The target is a semialdehyde dehydrogenase NAD-binding domain-containing protein from Bacillota.

Target sequence: MSKTLNIAVVGATGRVGSTFIEVLQERKFPINNIYFFASAKSAGKKIEFAGKEYEVEELTENSFDRDLDLALFFSRRFHK

Starting nanobody, numbered sequentially along its chain: QVQLQESGGGLVQAGGSLRLSCAASGSISDDDTTGWYRQAPGKEREFVAGILLGGMTFYADSVKGRFTISRDNAKNTVYLQMNSLKPEDTAVYYCAVLSYFIMIKGKPLASGADYWGQGTQVTVSS

A model of the two together, with the target as the first chain:
């Protein structure tokens, strides 16, 4: 059985976060569960990942009360 | 543009406490991740603590239980309460706005910052 990972991506709707998500799909990263988080303004948006649709969750203090192997936090700020 | 100004550094005896402040101005929001780094003479800069939107906090193992990061969104200010200080905590402490932060199994692995303050010296005497 290949090892698969539970992954959280915070800042999933920002430029850097969305690029990272595309790379995960392109490289066929071994994912068991994936979760997408953002601020309240972006929560509820939909992200297609590996042929499935996911809803972006609002990040709260309890968001990481789940089994996670890896968490990646990306700034939403404009990059020059 | 974001500008960060640290304050609260100084000379303190081992076992003592200091509270650092990082005031932010410009285009910053409570959605931004703010952290503290430190650099001792002759050493590489290292991550100390970070606070995310939603209030989640993260600490380097070397400071867990002694340092507390907190944020006052109304003042755009992040604090680092440093208790039980040791001589090895002597360093220039920098406030930063992080561009990314990576955790493996709840522990900080890597991070990077877009904006840095100028630093505030903390010196802990024995």
């Amino acid at each position: 059985m290949s090892k698969t990972l539970n992954i959280a991506v915070v800042g999933a709707t920002g430029r850097v976060g969305s690029t990272f998500i595309e790379v995960l799909q392109e490289r066929k990263f071994p994912i068991n569960n994936i979760y997408f988080f953002a601020s309240a303004k972006s929560a509820g948006k939909k992200i297609e990942f590996a042929g499935k649709e996911y809803e972006v969750e609002e990040l709260t203090e309890n968001s990481f009360d789940r089994d996670l192997d890896l968490a990646l936090f990306f700034s939403r700020r404009f990059h020059k | 543009q974001v500008q960060l100004q640290e304050s609260g550094g100084g000379l303190v005896q081992a076992g003592g406490s200091l509270r650092l402040s990082c005031a932010a101005s410009g285009s910053i929001s409570d959605d931004d991740t703010t952290g503290w780094y430190r650099q001792a003479p002759g050493k590489e800069r290292e991550f100390v603590a970070g606070i995310l939107l939603g209030g989640m906090t993260f600490y380097a193992d070397s400071v867990k239980g002694r340092f507390t990061i907190s944020r006052d969104n109304a003042k755009n200010t992040v604090y680092l309460q440093m208790n039980s200080l040791k001589p090895e905590d002597t360093a220039v402490y920098y406030c930063a706005v992080l561009s990314y932060f990576i955790m493996i199994k709840g522990k900080p692995l890597a991070s990077g910052a877009d904006y840095w303050g100028q630093g505030t010296q903390v010196t802990v005497s024995s």

All structures and outcomes here are computed predictions about the interface, not measurements.

## Candidate 1

In the starting nanobody, the first template, L52 rests against target L59 and F73, and Y115 against target R77. Is the L52I/Y115T variant predicted to retain less affinity than the template?

Result: Yes, it retains less. Binder I52 keeps the same partners, but T115 has no stable contact, and binder M56 leaves target F64. Either substitution could be responsible, and neither is kept.

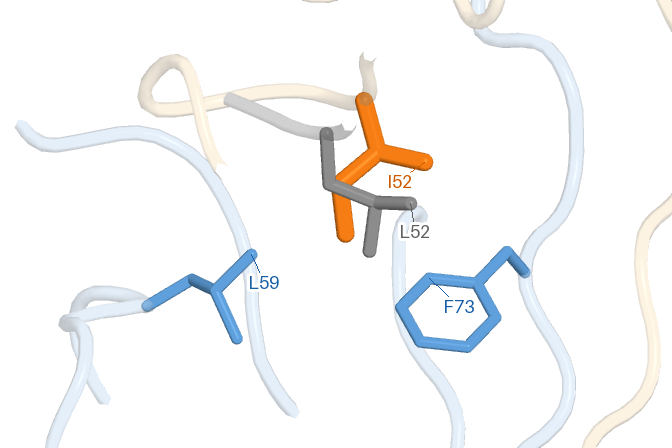
L52I beside target L59 and F73, with the old side chain gray, the new one orange and target residues blue. In every panel, a dashed line is a polar contact in that particular model; the description keeps to bonds found in a majority of the models.

## Candidate 2

Binder S27 hydrogen-bonds to target R77, and binder M103 pairs backbones with target A71. How would S27D with M103W change engagement?

Result: Predicted engagement is about unchanged, so the template stays. W103 adds contact with target L68, L70 and A71, while D27 keeps only the backbone bond to R77. A gain and a loss may cancel.

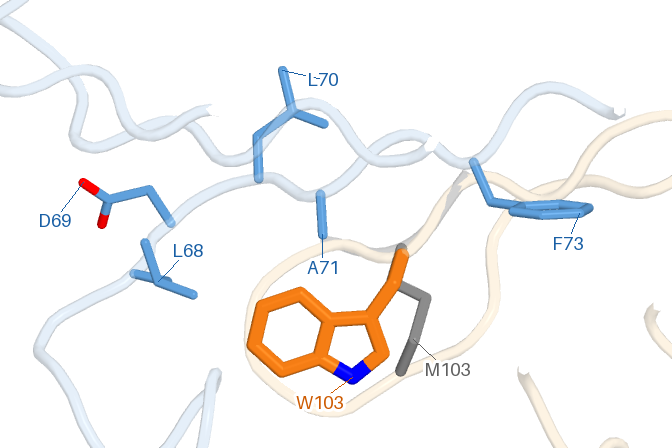
M103W among target L68, D69, L70, A71 and F73.

## Candidate 3

In CDR2, G54 grazes target E61, and M56 lies against target L59 and F64. With G54A and M56F, does the modelled binder hold on as well as before?

Result: No, it holds less well. A54 reaches target L59 and T60, while F56 keeps F64 but loses L59. A rigid ring may fit less well than flexible methionine, though the substitutions are not separated.

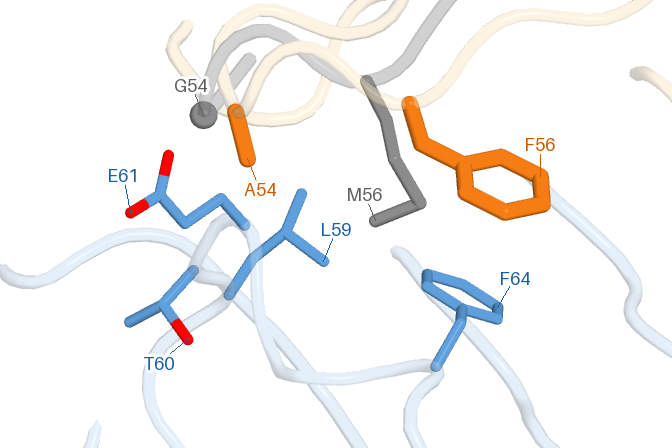
M56F and G54A near target L59, T60, E61 and F64.

## Candidate 4

Binder S99, in CDR3, shares a backbone hydrogen bond with target S75. Does S99V leave less predicted affinity than the template has?

Result: No, it leaves about the same, and the template stands. Valine preserves the bond, which needs no particular side chain, and adds no contact in this setting.

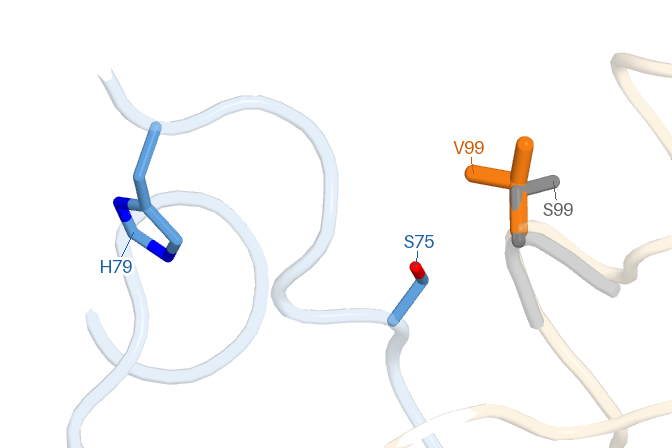
S99V with target S75 and H79.

## Candidate 5

Binder I104 leans on target L70. How would I104Q alter engagement?

Result: Computed engagement hardly changes, and isoleucine stays. Glutamine still meets L70, although binder Y115 slips off target R77. Position 104 apparently tolerates a polar tip, perhaps because glutamine's methylene groups supply enough nonpolar surface.

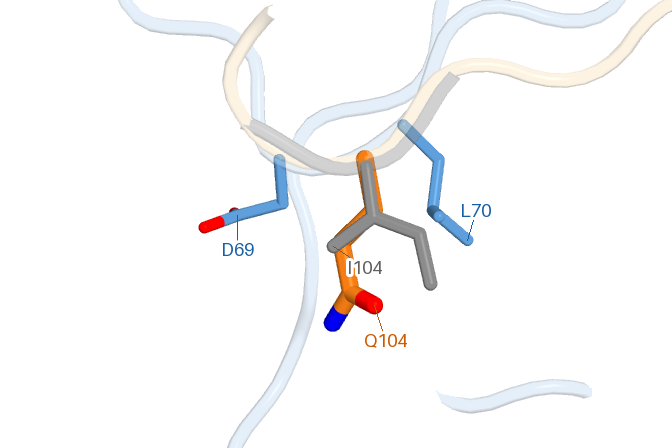
I104Q beside target D69 and L70.

## Candidate 6

Binder D32, in CDR1, forms a salt bridge with target R77, while binder L98 skims target S75. Is the D32Q/L98Q variant expected to hold on as well as the template?

Result: No, it holds far less well. Q98 still skims S75, but Q32 loses R77 and only brushes target F78. Removing the charge pair is the likeliest cause, though L98Q may contribute.

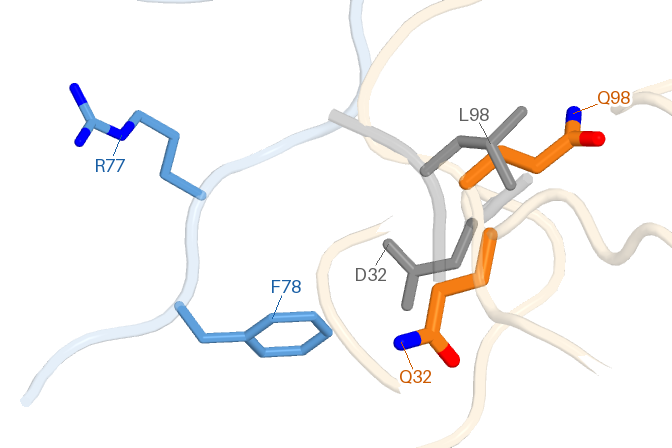
D32Q and L98Q with target R77 and F78.

## Candidate 7

Binder F101 lies against target F73, and their backbones are hydrogen-bonded. Does F101W retain less predicted affinity?

Result: Yes, it retains less. Tryptophan keeps both interactions, while binder Y115 trades target R77 for a hydrogen bond to H79. The contacts offer no clear explanation, but the larger ring may fit less comfortably.

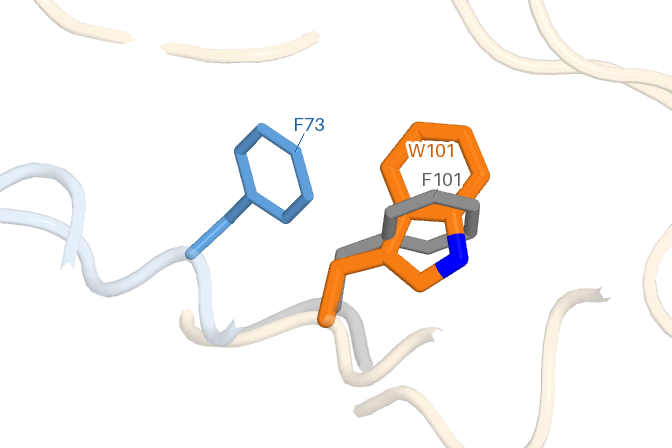
F101W against target F73.

## Candidate 8

Binder D31 and G54 make only glancing contact with target S39 and E61, respectively. How would D31I with G54Q change engagement?

Result: Predicted engagement strengthens, and this candidate becomes the template. I31 meets target V10, L59 and R76, and Q54 also reaches L59. Replacing a carboxylate with hydrocarbon plausibly suits the nonpolar V10 and L59, but the credit belongs to the pair.

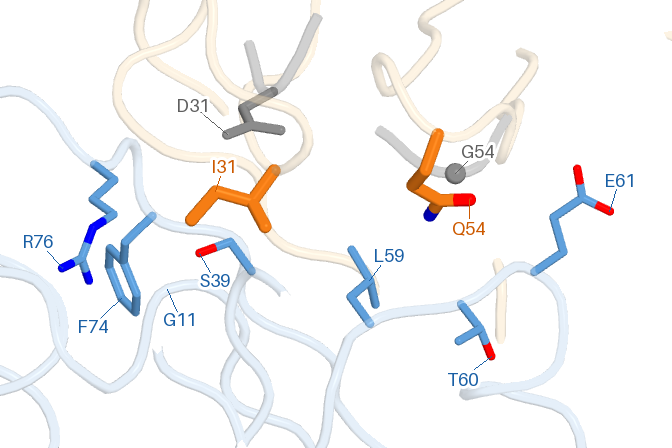
D31I and G54Q, with the old binder laid onto the new pose, near target residues including S39, L59, E61 and R76.

## Candidate 9

Binder D32 now hydrogen-bonds to target S75 and the R76 backbone, besides pairing with R77. Binder F101 still adjoins target F73. With D32N and F101Y, is the predicted hold as good as before?

Result: No, it is weaker. N32 keeps the R76 bond but loses the salt bridge and the S75 bond, while Y101 preserves the F73 interactions. The missing charge is a likely cause, though tyrosine's hydroxyl may also cost something.

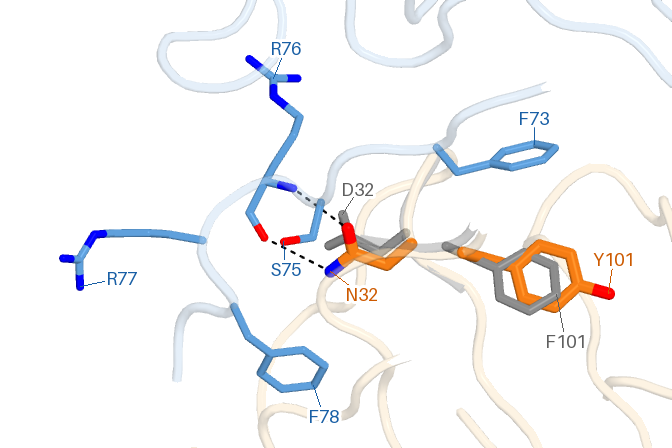
D32N and F101Y with target F73, S75, R76, R77 and F78.

## Candidate 10

Binder S99 still pairs backbones with target S75. On the template carrying I31 and Q54, does S99V leave less computed affinity?

Result: Yes, this time it leaves less. The backbone bond survives, but binder I31 loses target V10. Valine may shift the pose enough to disturb a contact that the earlier template lacks.

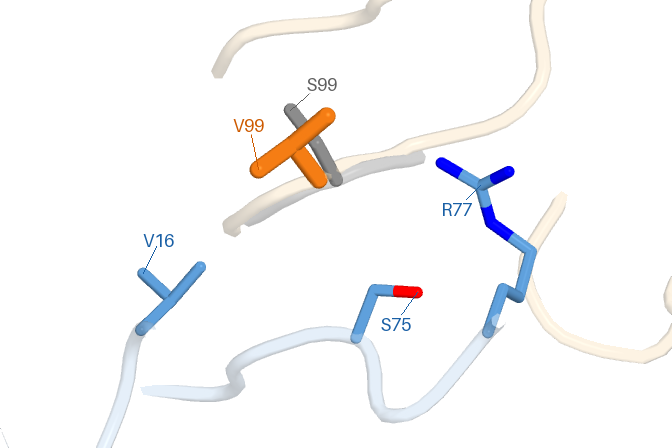
S99V with target V16, S75 and R77.

## Candidate 11

Binder D32 engages target S75, R76 and R77, and binder I102 sits against target L72. What would D32H with I102M do to engagement?

Result: Predicted engagement weakens greatly. M102 touches target L70 as well as L72, but H32 merely grazes S75, with its hydrogen bonds and salt bridge gone. This again suggests that aspartate matters, although no candidate changes it alone.

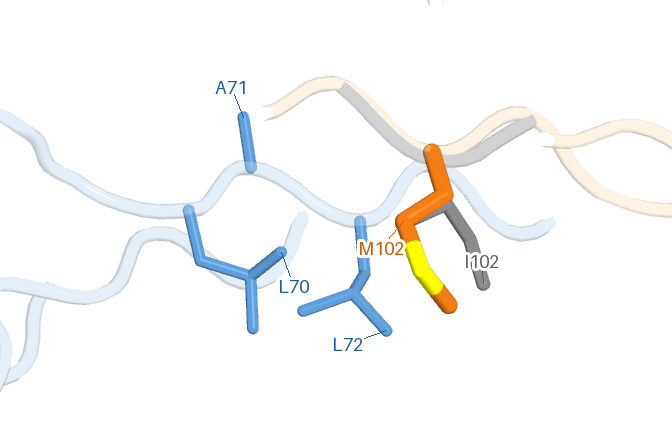
I102M beside target L70, A71 and L72.

## Candidate 12

Binder M103 meets target A71 through a backbone hydrogen bond. Is the M103L variant predicted to hold on as well as before?

Result: Yes, and even better, so it becomes the template. Leucine keeps the bond and settles against target A71 and F73, while binder D30 gains a hydrogen bond to the target's A40 backbone. A compact, branched side chain probably fits this nonpolar patch more snugly.

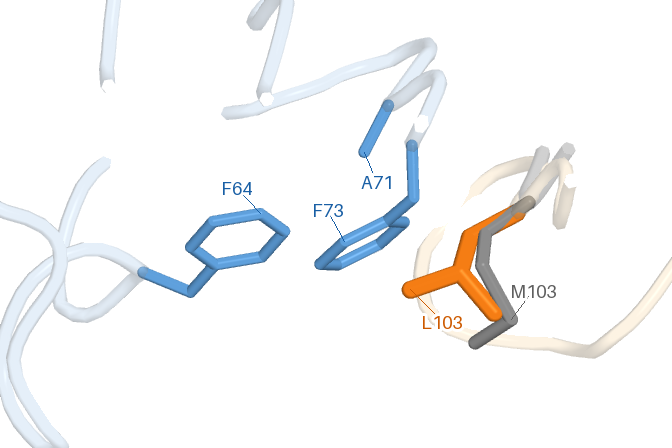
M103L among target F64, A71 and F73.

## Candidate 13

Binder T33, in CDR1, has no lasting contact with the target. Does T33I retain less modelled affinity than the template?

Result: No, it holds more, and is carried forward. Isoleucine reaches target F73, probably covering part of the ring that smaller, polar threonine leaves exposed. The gain comes even though binder D32 loses its bond to the target's R76 backbone.

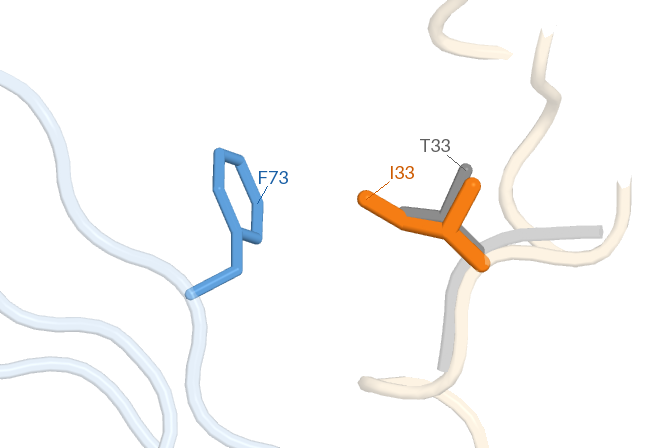
T33I beside target F73.

## Candidate 14

Binder I102 rests on target L72. How would I102V affect engagement?

Result: Predicted engagement stays about level, and the template is unchanged. Valine still reaches L72, so isoleucine's extra carbon seems to add little. Binder K105 also comes near the like-charged target K3.

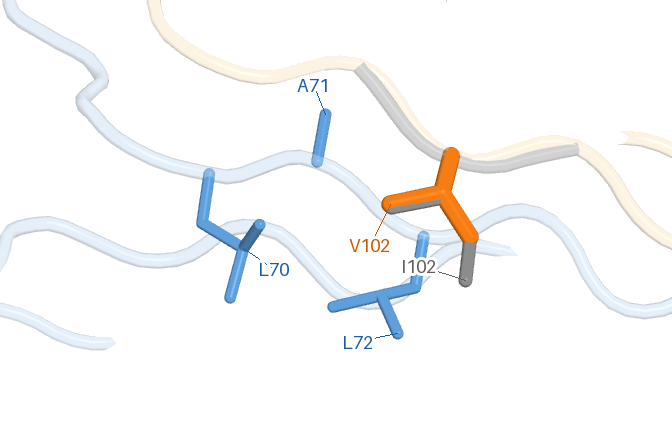
I102V with target L70, A71 and L72.

## Candidate 15

Binder V97 has no stable target partner, whereas binder F101 adjoins target F73. Is the V97Y/F101Y variant expected to keep as good a hold?

Result: No, it holds less well. Y101 keeps F73, and both Y97 and binder D114 engage target R77. However, binder L52 loses target L59, and binder Q54 loses target T60 and E61. These CDR2 losses may outweigh the gains, and either substitution could cause them.

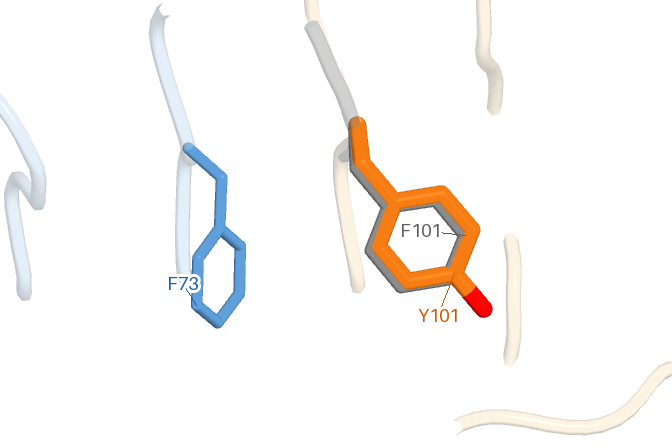
F101Y against target F73.

## Candidate 16

Binder S99 now touches target F78 besides bonding to S75, and binder Y115 brushes target H79. Does S99V with Y115T leave less predicted affinity?

Result: No, it gives more, and both enter the template. V99 keeps the backbone bond and nestles against target S75, R77 and F78, while T115 only grazes R77. That arginine gains a salt bridge with binder D114 and a hydrogen bond from the binder's L98 backbone. Neither substitution appears in an earlier gain, so the benefit probably depends on their pairing or on the changed template.

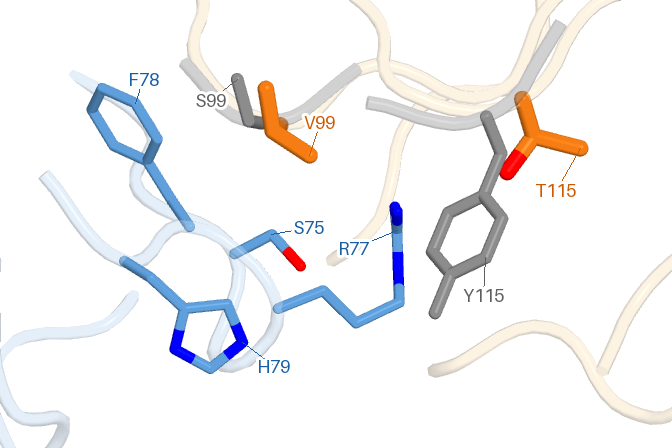
S99V and Y115T near target S75, R77, F78 and H79.

## Candidate 17

Binder I31 fits among target V10, A38, S39 and L59, and binder F101 covers target F73. How would I31A with F101G change engagement?

Result: Computed engagement falls sharply. A31 makes only faint contacts, and G101 keeps the backbone bond but has no side chain to lay against F73. Lost nonpolar contact probably explains the drop, though each site's share is unknown.

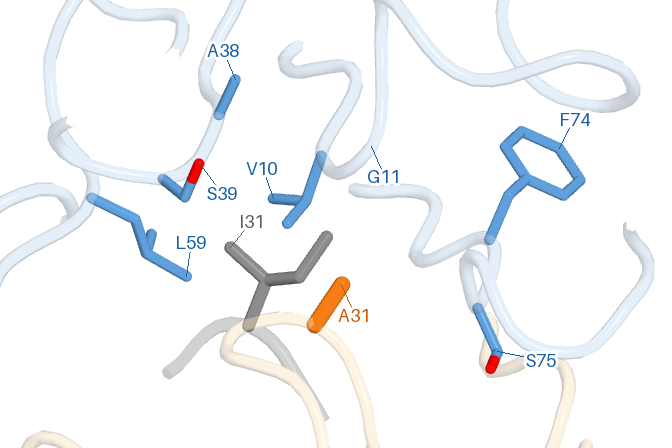
I31A among target V10, G11, A38, S39, L59, F74 and S75.

## Candidate 18

Binder F58 and F101 both touch target F73. With F58I and F101W, does the modelled binder hold on as well as before?

Result: No, it holds far less well. W101 keeps its F73 interactions, but I58 makes no steady contact, and binder D30 and L52 lose target A40 and L59, respectively. F101W alone is unfavorable on the starting template, and removing the ring at 58 may compound that cost.

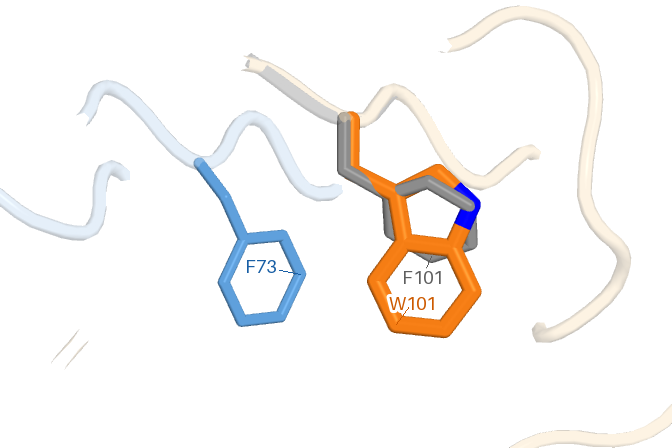
F101W beside target F73.

## What the predictions favor

The best design is candidate 16, which carries D31I, T33I, G54Q, S99V, M103L and Y115T. It is predicted to bind far better than the starting nanobody, with a confidently modelled interface.

Final sequence: QVQLQESGGGLVQAGGSLRLSCAASGSISDIDITGWYRQAPGKEREFVAGILLQGMTFYADSVKGRFTISRDNAKNTVYLQMNSLKPEDTAVYYCAVLVYFILIKGKPLASGADTWGQGTQVTVSS

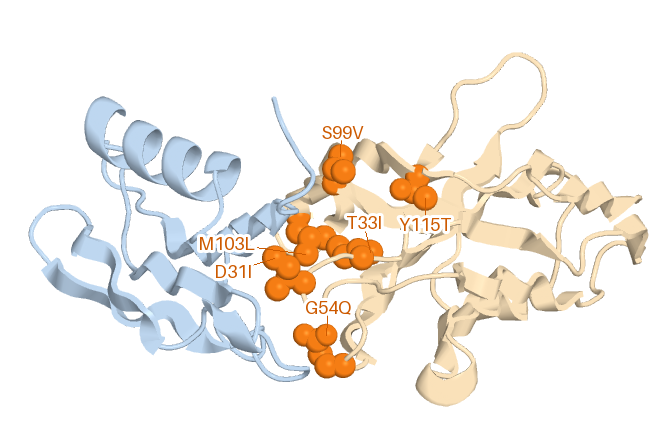
The final complex, with the target pale blue, the binder pale orange and side chains that differ from the start as orange spheres.

The predictions favor a CDR3 that pairs with the target like an added strand, with the backbones of binder 99, 101, 103 and 105 bonded to target S75, F73, A71 and D69. Along it, they prefer phenylalanine at 101 and leucine at 103, while 102 tolerates valine and 104 glutamine.

Nonpolar side chains surround this pairing. Binder I33 and F58 join F101 around target F73, and binder I31 fills the patch by target V10 and L59. Binder L52, Q54 and M56 cover target L59 through E61 and F64. Target R77 favors acidic partners, namely binder D32 and, in the final design, D114. Valine at binder 99 is favored only alongside T115 on the later template.

The predictions argue against removing the charge at binder 32, shrinking 31 or 58, and either enlarging or deleting the ring at 101, although most of that evidence comes from paired substitutions. They favor new contacts that leave the backbone pairing, the nonpolar cluster and the D32 salt bridge intact.